A phenylalanine in the middle of a helix, one turn from a second phenylalanine, marks this site on the large ribosomal subunit protein uL29 from Rhodobacterales. Charged and polar side chains surround the pair, and an 89-residue minibinder lies across them.

Target sequence: MKLHRNQGGPAWQGLSGDVERKRRMKAQELKDKTPDQLKEQLLALKKEAFNLRFQQATGQLESTARMRTVRRDVARVKTILNQKAAEAAASN

Starting binder: SYAIEVRFLGKLLKIAVGVLRKLAGKGLVPEATYRRFKEKVENVPPDPKLMYALLREHYSILQEARRRHGPTPRVEKIMSFLEELFAAQ

Modelled complex:
């Protein structure tokens, strides 16, 4: 079986750590976090979203792309939190 | 967390200083009022209670500008954002 993972090629090939991770959070990275870690991250993202909205309102917004990224990351973290809550309930 | 709150409030206070700088340049806020507020922000300890107090002072400065010079769309929008922030506390 398996292991070492030279599973059908070098292990780095299966990791796919590319530029895409820097632009948005990958679902698997979020699924590896605890609910407490996700809740803290959600708090930080919501505060950043408010700050970006304030920058926009004051004419000081530097990046509309960051606004879109933060909005998507908020939605992703909330989805994963809901999935973890559902999984925990199903296990009881 | 405490650190997340302090960074958040610090960014808001820097934006607030920029707003007052522009208003002072237009003669809508006294230059001395802008400079005192800027100095307070530069010297505020990283304490959310004190930083919120400065945001409330910012709001009061905007209220006075509105009272003296009449409302403008930008000032009204900024005041609405601050009201939303304070209501969440």
């Amino acid at each position: 079986m398996k292991l070492h993972r030279n599973q059908g090629g070098p292990a780095w090939q299966g990791l796919s750590g590319d530029v895409e991770r820097k632009r948005r959070m990958k679902a698997q990275e979020l699924k590896d976090k605890t609910p407490d870690q996700l809740k803290e991250q959600l708090l930080a993202l919501k505060k950043e979203a408010f700050n970006l909205r304030f920058q926009q309102a004051t004419g000081q917004l530097e990046s509309t792309a960051r606004m879109r990224t933060v909005r998507r990351d908020v939605a992703r973290v909330k989805t994963i939190l809901n999935q973890k809550a559902a999984e925990a309930a199903a296990s009881n | 967390s405490y650190a997340i709150e302090v960074r958040f409030l610090g960014k808001l206070l820097k934006i607030a200083v920029g707003v007052l700088r522009k208003l002072a340049g237009k003669g809508l806020v006294p230059e001395a009022t802008y400079r005192r507020f800027k100095e307070k922000v530069e010297n505020v300890p990283p304490d959310p209670k004190l930083m919120y107090a400065l945001l409330r002072e910012h709001y009061s400065i905007l209220q006075e500008a509105r009272r003296r010079h009449g409302p403008t769309p930008r000032v009204e929008k900024i005041m609405s954002f601050l009201e939303e922030l304070f209501a969440a506390q």

Nothing here was measured: all structures and effects on binding are a model's predictions.

The central phenylalanine is the target's F54, and its neighbor is F50. The binder's helix 1 runs along the target from E40 to Q60, while its helix 4 covers the stretch from F50 to T58. Each candidate mutates the current lead, which at first is the starting binder.

The first candidate, K22R, is predicted to leave binding about the same. The lysine only grazes target T58, G59 and Q60, whereas arginine hydrogen-bonds to the T58 backbone and rests against Q60. The added bond brings no clear benefit, perhaps because water competes for it, and the lysine stays.

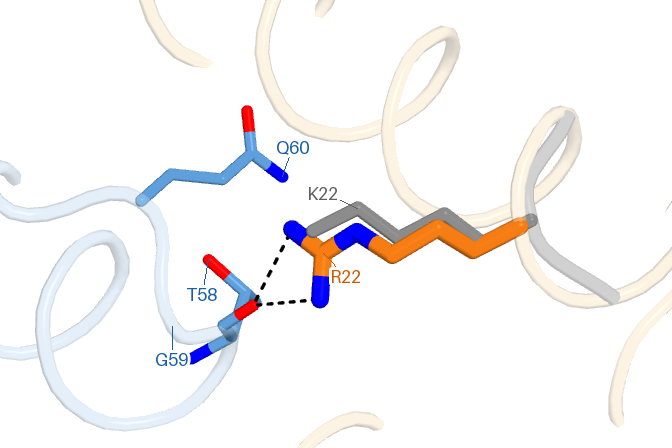
K22R beside target T58, G59 and Q60, with the old side chain gray, the new one orange and target residues blue. Dashes in these pictures mark polar contacts in a single prediction; the description keeps to bonds found in a majority of the models.

I4M/K11N makes no appreciable difference to the calculation. Methionine keeps the isoleucine's contacts with target A44 and K47 and exchanges E40 for L43. The shorter asparagine at position 11 largely withdraws from target N51. The pair is set aside.

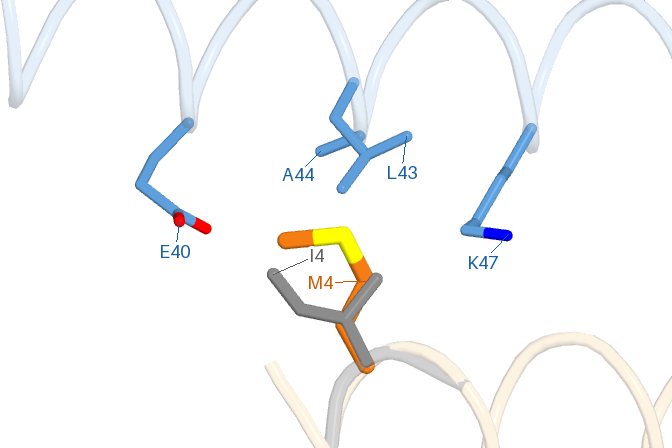
I4M with target E40, L43, A44 and K47, the old binder overlaid on the new pose.

F8D/F81I is predicted to impair binding severely. In the current lead, F8 lies against target K47 and F50, and F81 against F50, R53, F54 and A57. The model cannot place the variant reliably. Replacing two rings around target F50 with a charge and a smaller, branched side chain plausibly disrupts the nonpolar center, though the mutations cannot be judged separately.

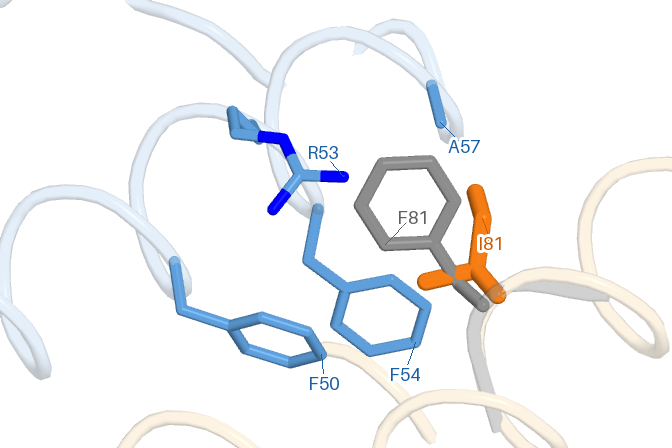
F81I with target F50, R53, F54 and A57, the variant overlaid on the earlier pose.

The calculation strongly disfavors K11Y/E84R. Binder K11 originally touches target N51, while E84 touches F50 and forms a salt bridge with R53. No dependable pose emerges for the variant. Arginine would put a positive charge beside target R53, a likely penalty, but the tyrosine may also contribute.

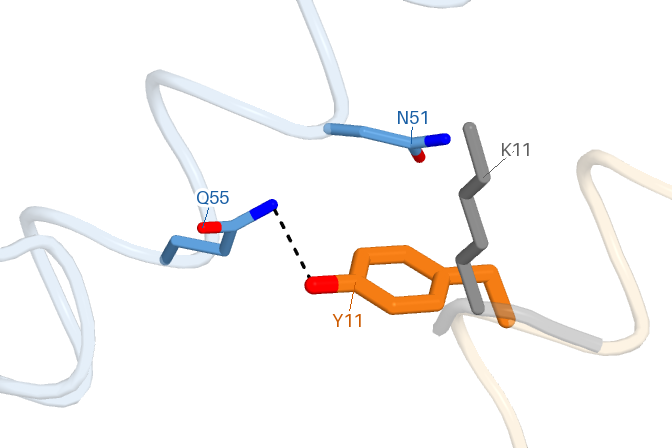
K11Y near target N51 and Q55.

With L12I, predicted binding is essentially unchanged. Both isomers contact target F50, N51 and F54, so this position appears to tolerate a different branching of its nonpolar side chain. Leucine is retained.

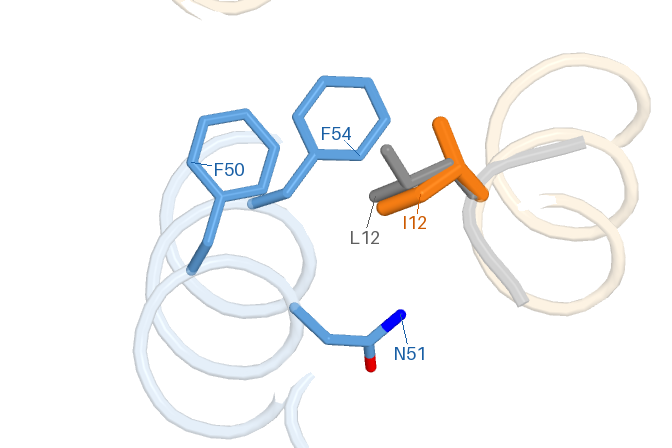
L12I against target F50, N51 and F54.

R74K comes out about level with the current lead. Arginine leans on target T58 and hydrogen-bonds to its backbone, while lysine only brushes A57 and T58. Elsewhere, binder V6 gains contact with target W12, and binder F8 with target N51. Either these compensate or the hydrogen bond is worth little.

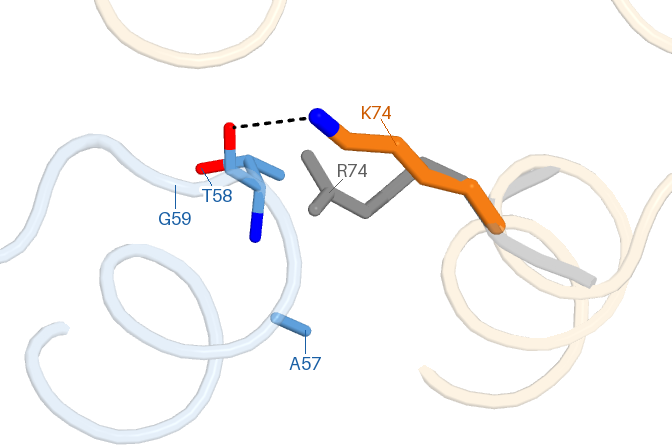
R74K with target A57, T58 and G59, the old binder overlaid on the new pose.

F8E/R74I is disfavored by the calculation. It removes both the ring lying on target K47 and F50 and the side chain that bonds to the T58 backbone, and its own pose is uncertain. Since R74K loses that bond without evident cost, the acid at position 8 is the likelier cause, although this candidate does not isolate it.

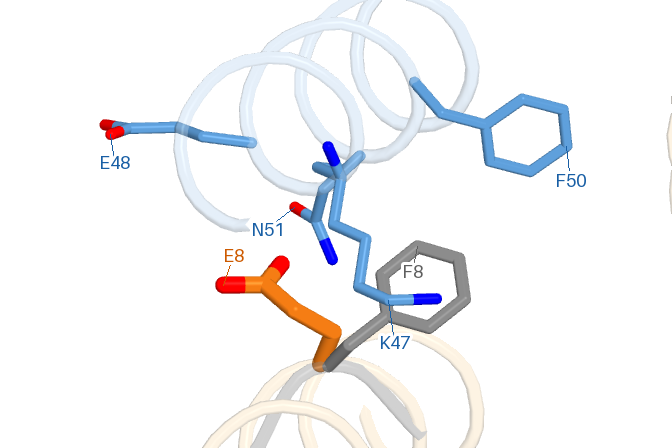
F8E with target K47, E48, F50 and N51, the variant overlaid on the earlier pose.

K11N alone has no clear effect on predicted binding. Asparagine trades the lysine's contact with target N51 for glancing approaches to N51 and W12, while binder V6 settles against W12. The lysine's contact seems dispensable, but the current lead stands.

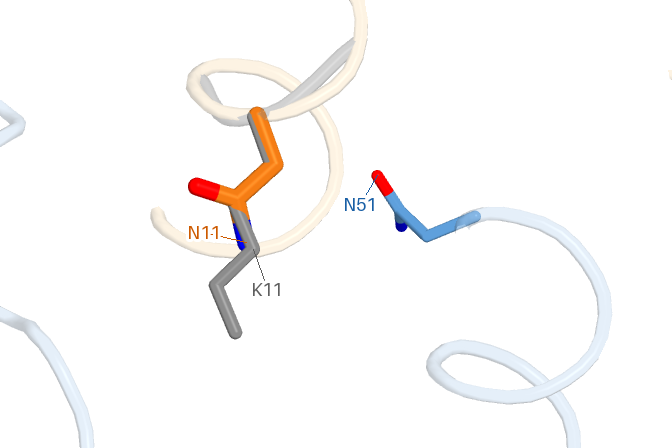
K11N beside target N51, the old binder overlaid on the new pose.

I4E is predicted to impair binding. Isoleucine nestles among target E40, A44 and K47, whereas glutamate holds no lasting contact. A carboxylate is probably a poor match for the methyl group of A44 and the nearby negative charge of E40.

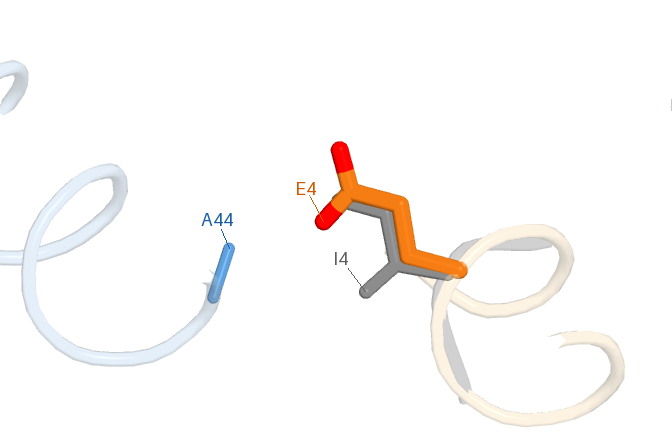
I4E beside target A44, the old binder overlaid on the new pose.

I4M/V19A is predicted to improve binding and becomes the current lead. Methionine again reaches target L43 alongside A44 and K47, and alanine keeps the valine's contact with T58. Binder K22 gains a hydrogen bond to the backbone of target G59, so a smaller residue at 19 may let the helix settle against that loop. Because I4M brings no gain when paired with K11N, V19A or the combination probably matters, but V19A is not tested alone.

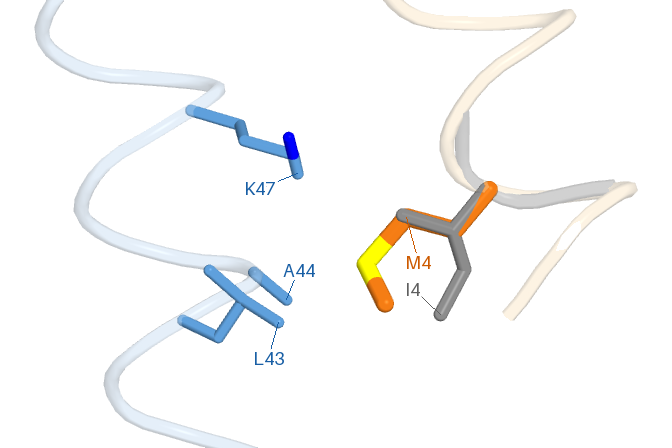
I4M with target L43, A44 and K47, the old binder overlaid on the new pose.

The calculation is indifferent to R7V on this new background. Arginine has no persistent partner, while valine touches target S16, and binder R74 gains a hydrogen bond to the backbone of target A57. These peripheral additions appear to count for little, and the mutation is not kept.

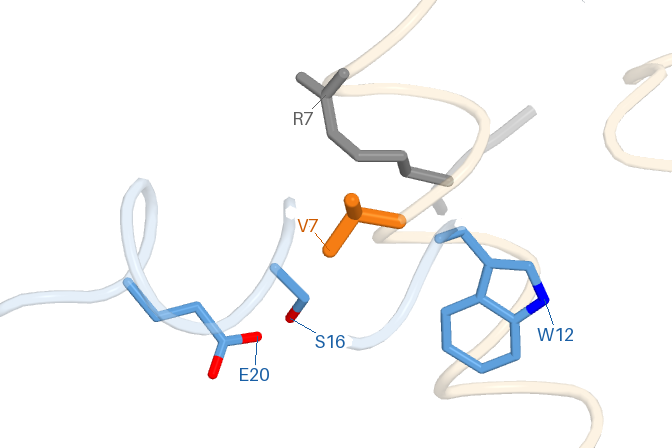
R7V near target W12, S16 and E20.

F81L is favored by the calculation and joins I4M/V19A in the current lead. Leucine keeps the ring's contacts with target F50, R53 and F54 but gives up A57. Binder I78 now reaches A57, and binder L82 meets F54, while R74 loosens from target T58 and E84 from F50. A smaller nonpolar residue may let helix 4 fit more closely around target F54.

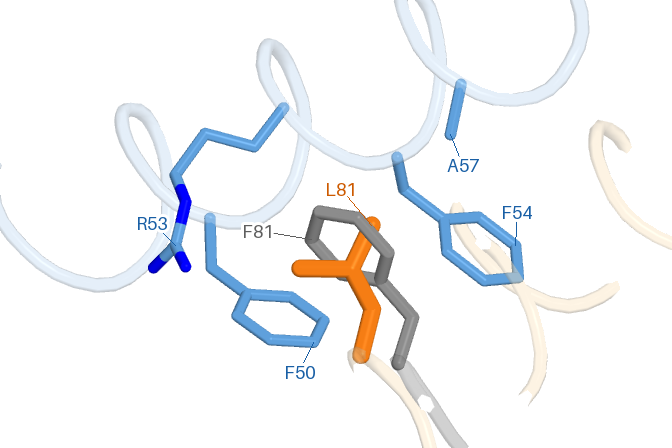
F81L against target F50, R53, F54 and A57.

For L12K, the model predicts greatly impaired binding. Lysine keeps the leucine's contacts with target F50, N51 and F54 and even hydrogen-bonds to N51. Binder F8, however, leaves F50 for target E48 and N51. Burying a charge beside two aromatic rings probably costs much more than hydrogen bonding repays.

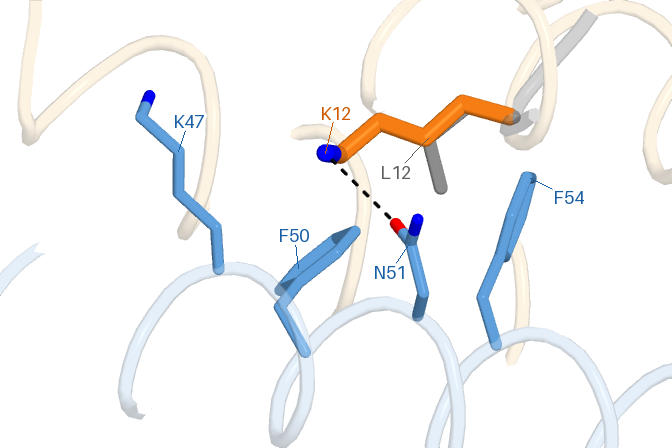
L12K among target K47, F50, N51 and F54.

I15S is neither favored nor disfavored. Serine still touches target F54 and T58 but lacks the isoleucine's contact with Q55 and backbone hydrogen bond with Q60. Binder K22 also loses its bond to target T58. Renewed contacts of binder K11 with target N51 and binder E84 with target F50 may offset these losses. Isoleucine stays.

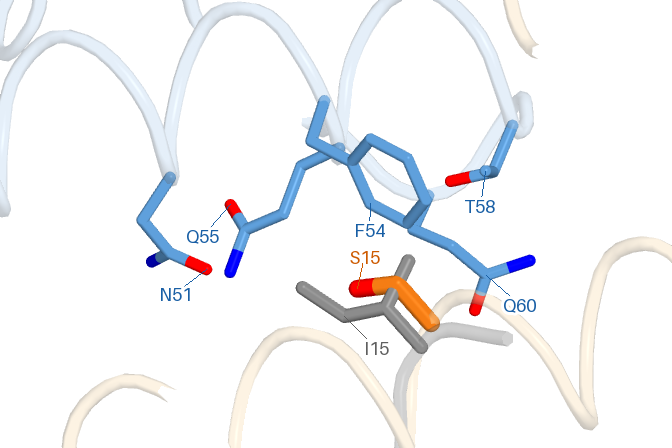
I15S with target N51, F54, Q55, T58 and Q60.

Predicted binding is impaired by K11Y/A19L. Tyrosine skims target W12 and, like the lysine, N51. Leucine touches target T58 as alanine does, and binder R74 regains contact there, so the contacts do not explain the loss. Extra bulk at 19 could be responsible, but K11Y also appears in an earlier disfavored pair.

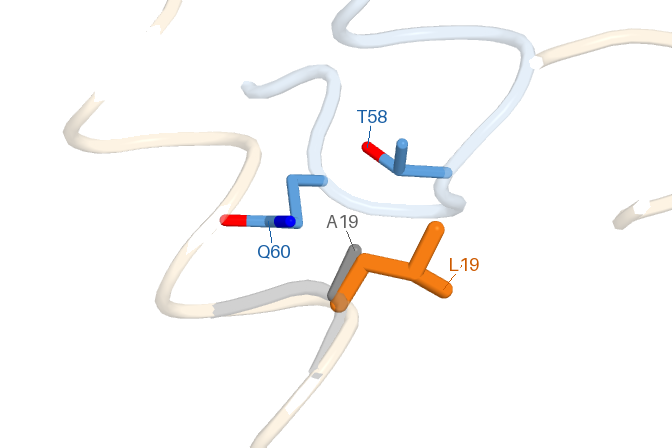
A19L with target T58 and Q60, the old binder overlaid on the new pose.

R74Y leaves the prediction about where it is. In the current lead, arginine only skirts target A57, T58 and G59. Tyrosine rests on T58 and hydrogen-bonds to its backbone, while binder I78 loses target A57. Again a bond from this position brings no net advantage, and arginine remains.

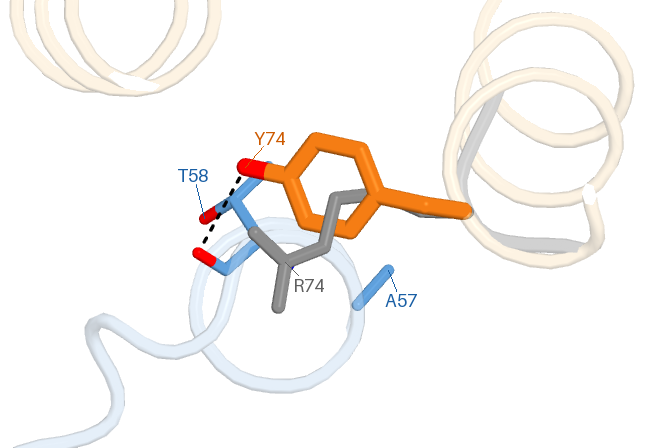
R74Y with target A57 and T58, the old binder overlaid on the new pose.

The calculation disfavors F8R. Phenylalanine spans target K47 and F50, whereas arginine lies along K47 and N51, with its positive charge close to that of K47. Binder M4 loses target A44 and K47, although binder E84 regains F50. Repulsion may contribute, but candidates with an acid here are also disfavored, suggesting that loss of the nonpolar ring is the shared problem.

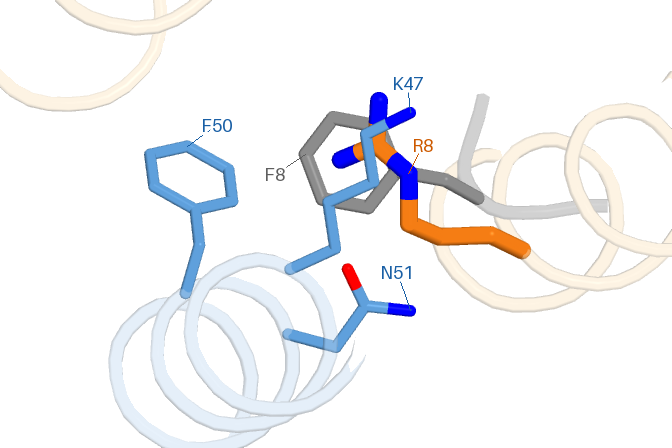
F8R beside target K47, F50 and N51.

The best design overall carries I4M/V19A/F81L, and the calculation favors it over the starting binder by a wide margin, with a confidently predicted interface.

Final binder: SYAMEVRFLGKLLKIAVGALRKLAGKGLVPEATYRRFKEKVENVPPDPKLMYALLREHYSILQEARRRHGPTPRVEKIMSLLEELFAAQ

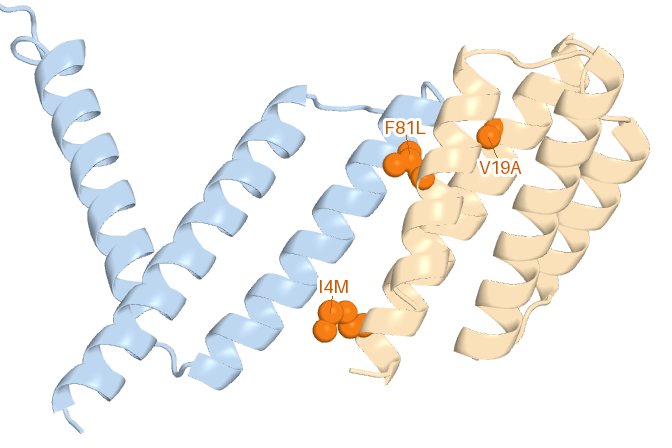
The final complex, with the target pale blue, the binder pale orange and side chains that differ from the start as orange spheres.

The predictions favor a binder that surrounds target F50 and F54 with nonpolar side chains: phenylalanine at binder position 8, leucine or isoleucine at 12, and leucine in preference to phenylalanine at 81. Binder I78, L82 and L85 complete this surface, though they are not varied. On the flanks, the model prefers a nonpolar residue at 4 facing target A44, with methionine there and alanine at 19 the best pairing tried. Binder E5 and E84 supply modelled salt bridges to target K47 and R53, although neither is tested alone.

Binder positions 7, 11, 15, 22 and 74 tolerate the single mutations tried, and extra hydrogen bonds near target T58 offer no predicted gain by themselves. The changes to avoid are charges at binder positions 4, 8 and 12 and, on the less certain evidence of paired mutations, a positive charge at 84, tyrosine at 11 and extra bulk at 19.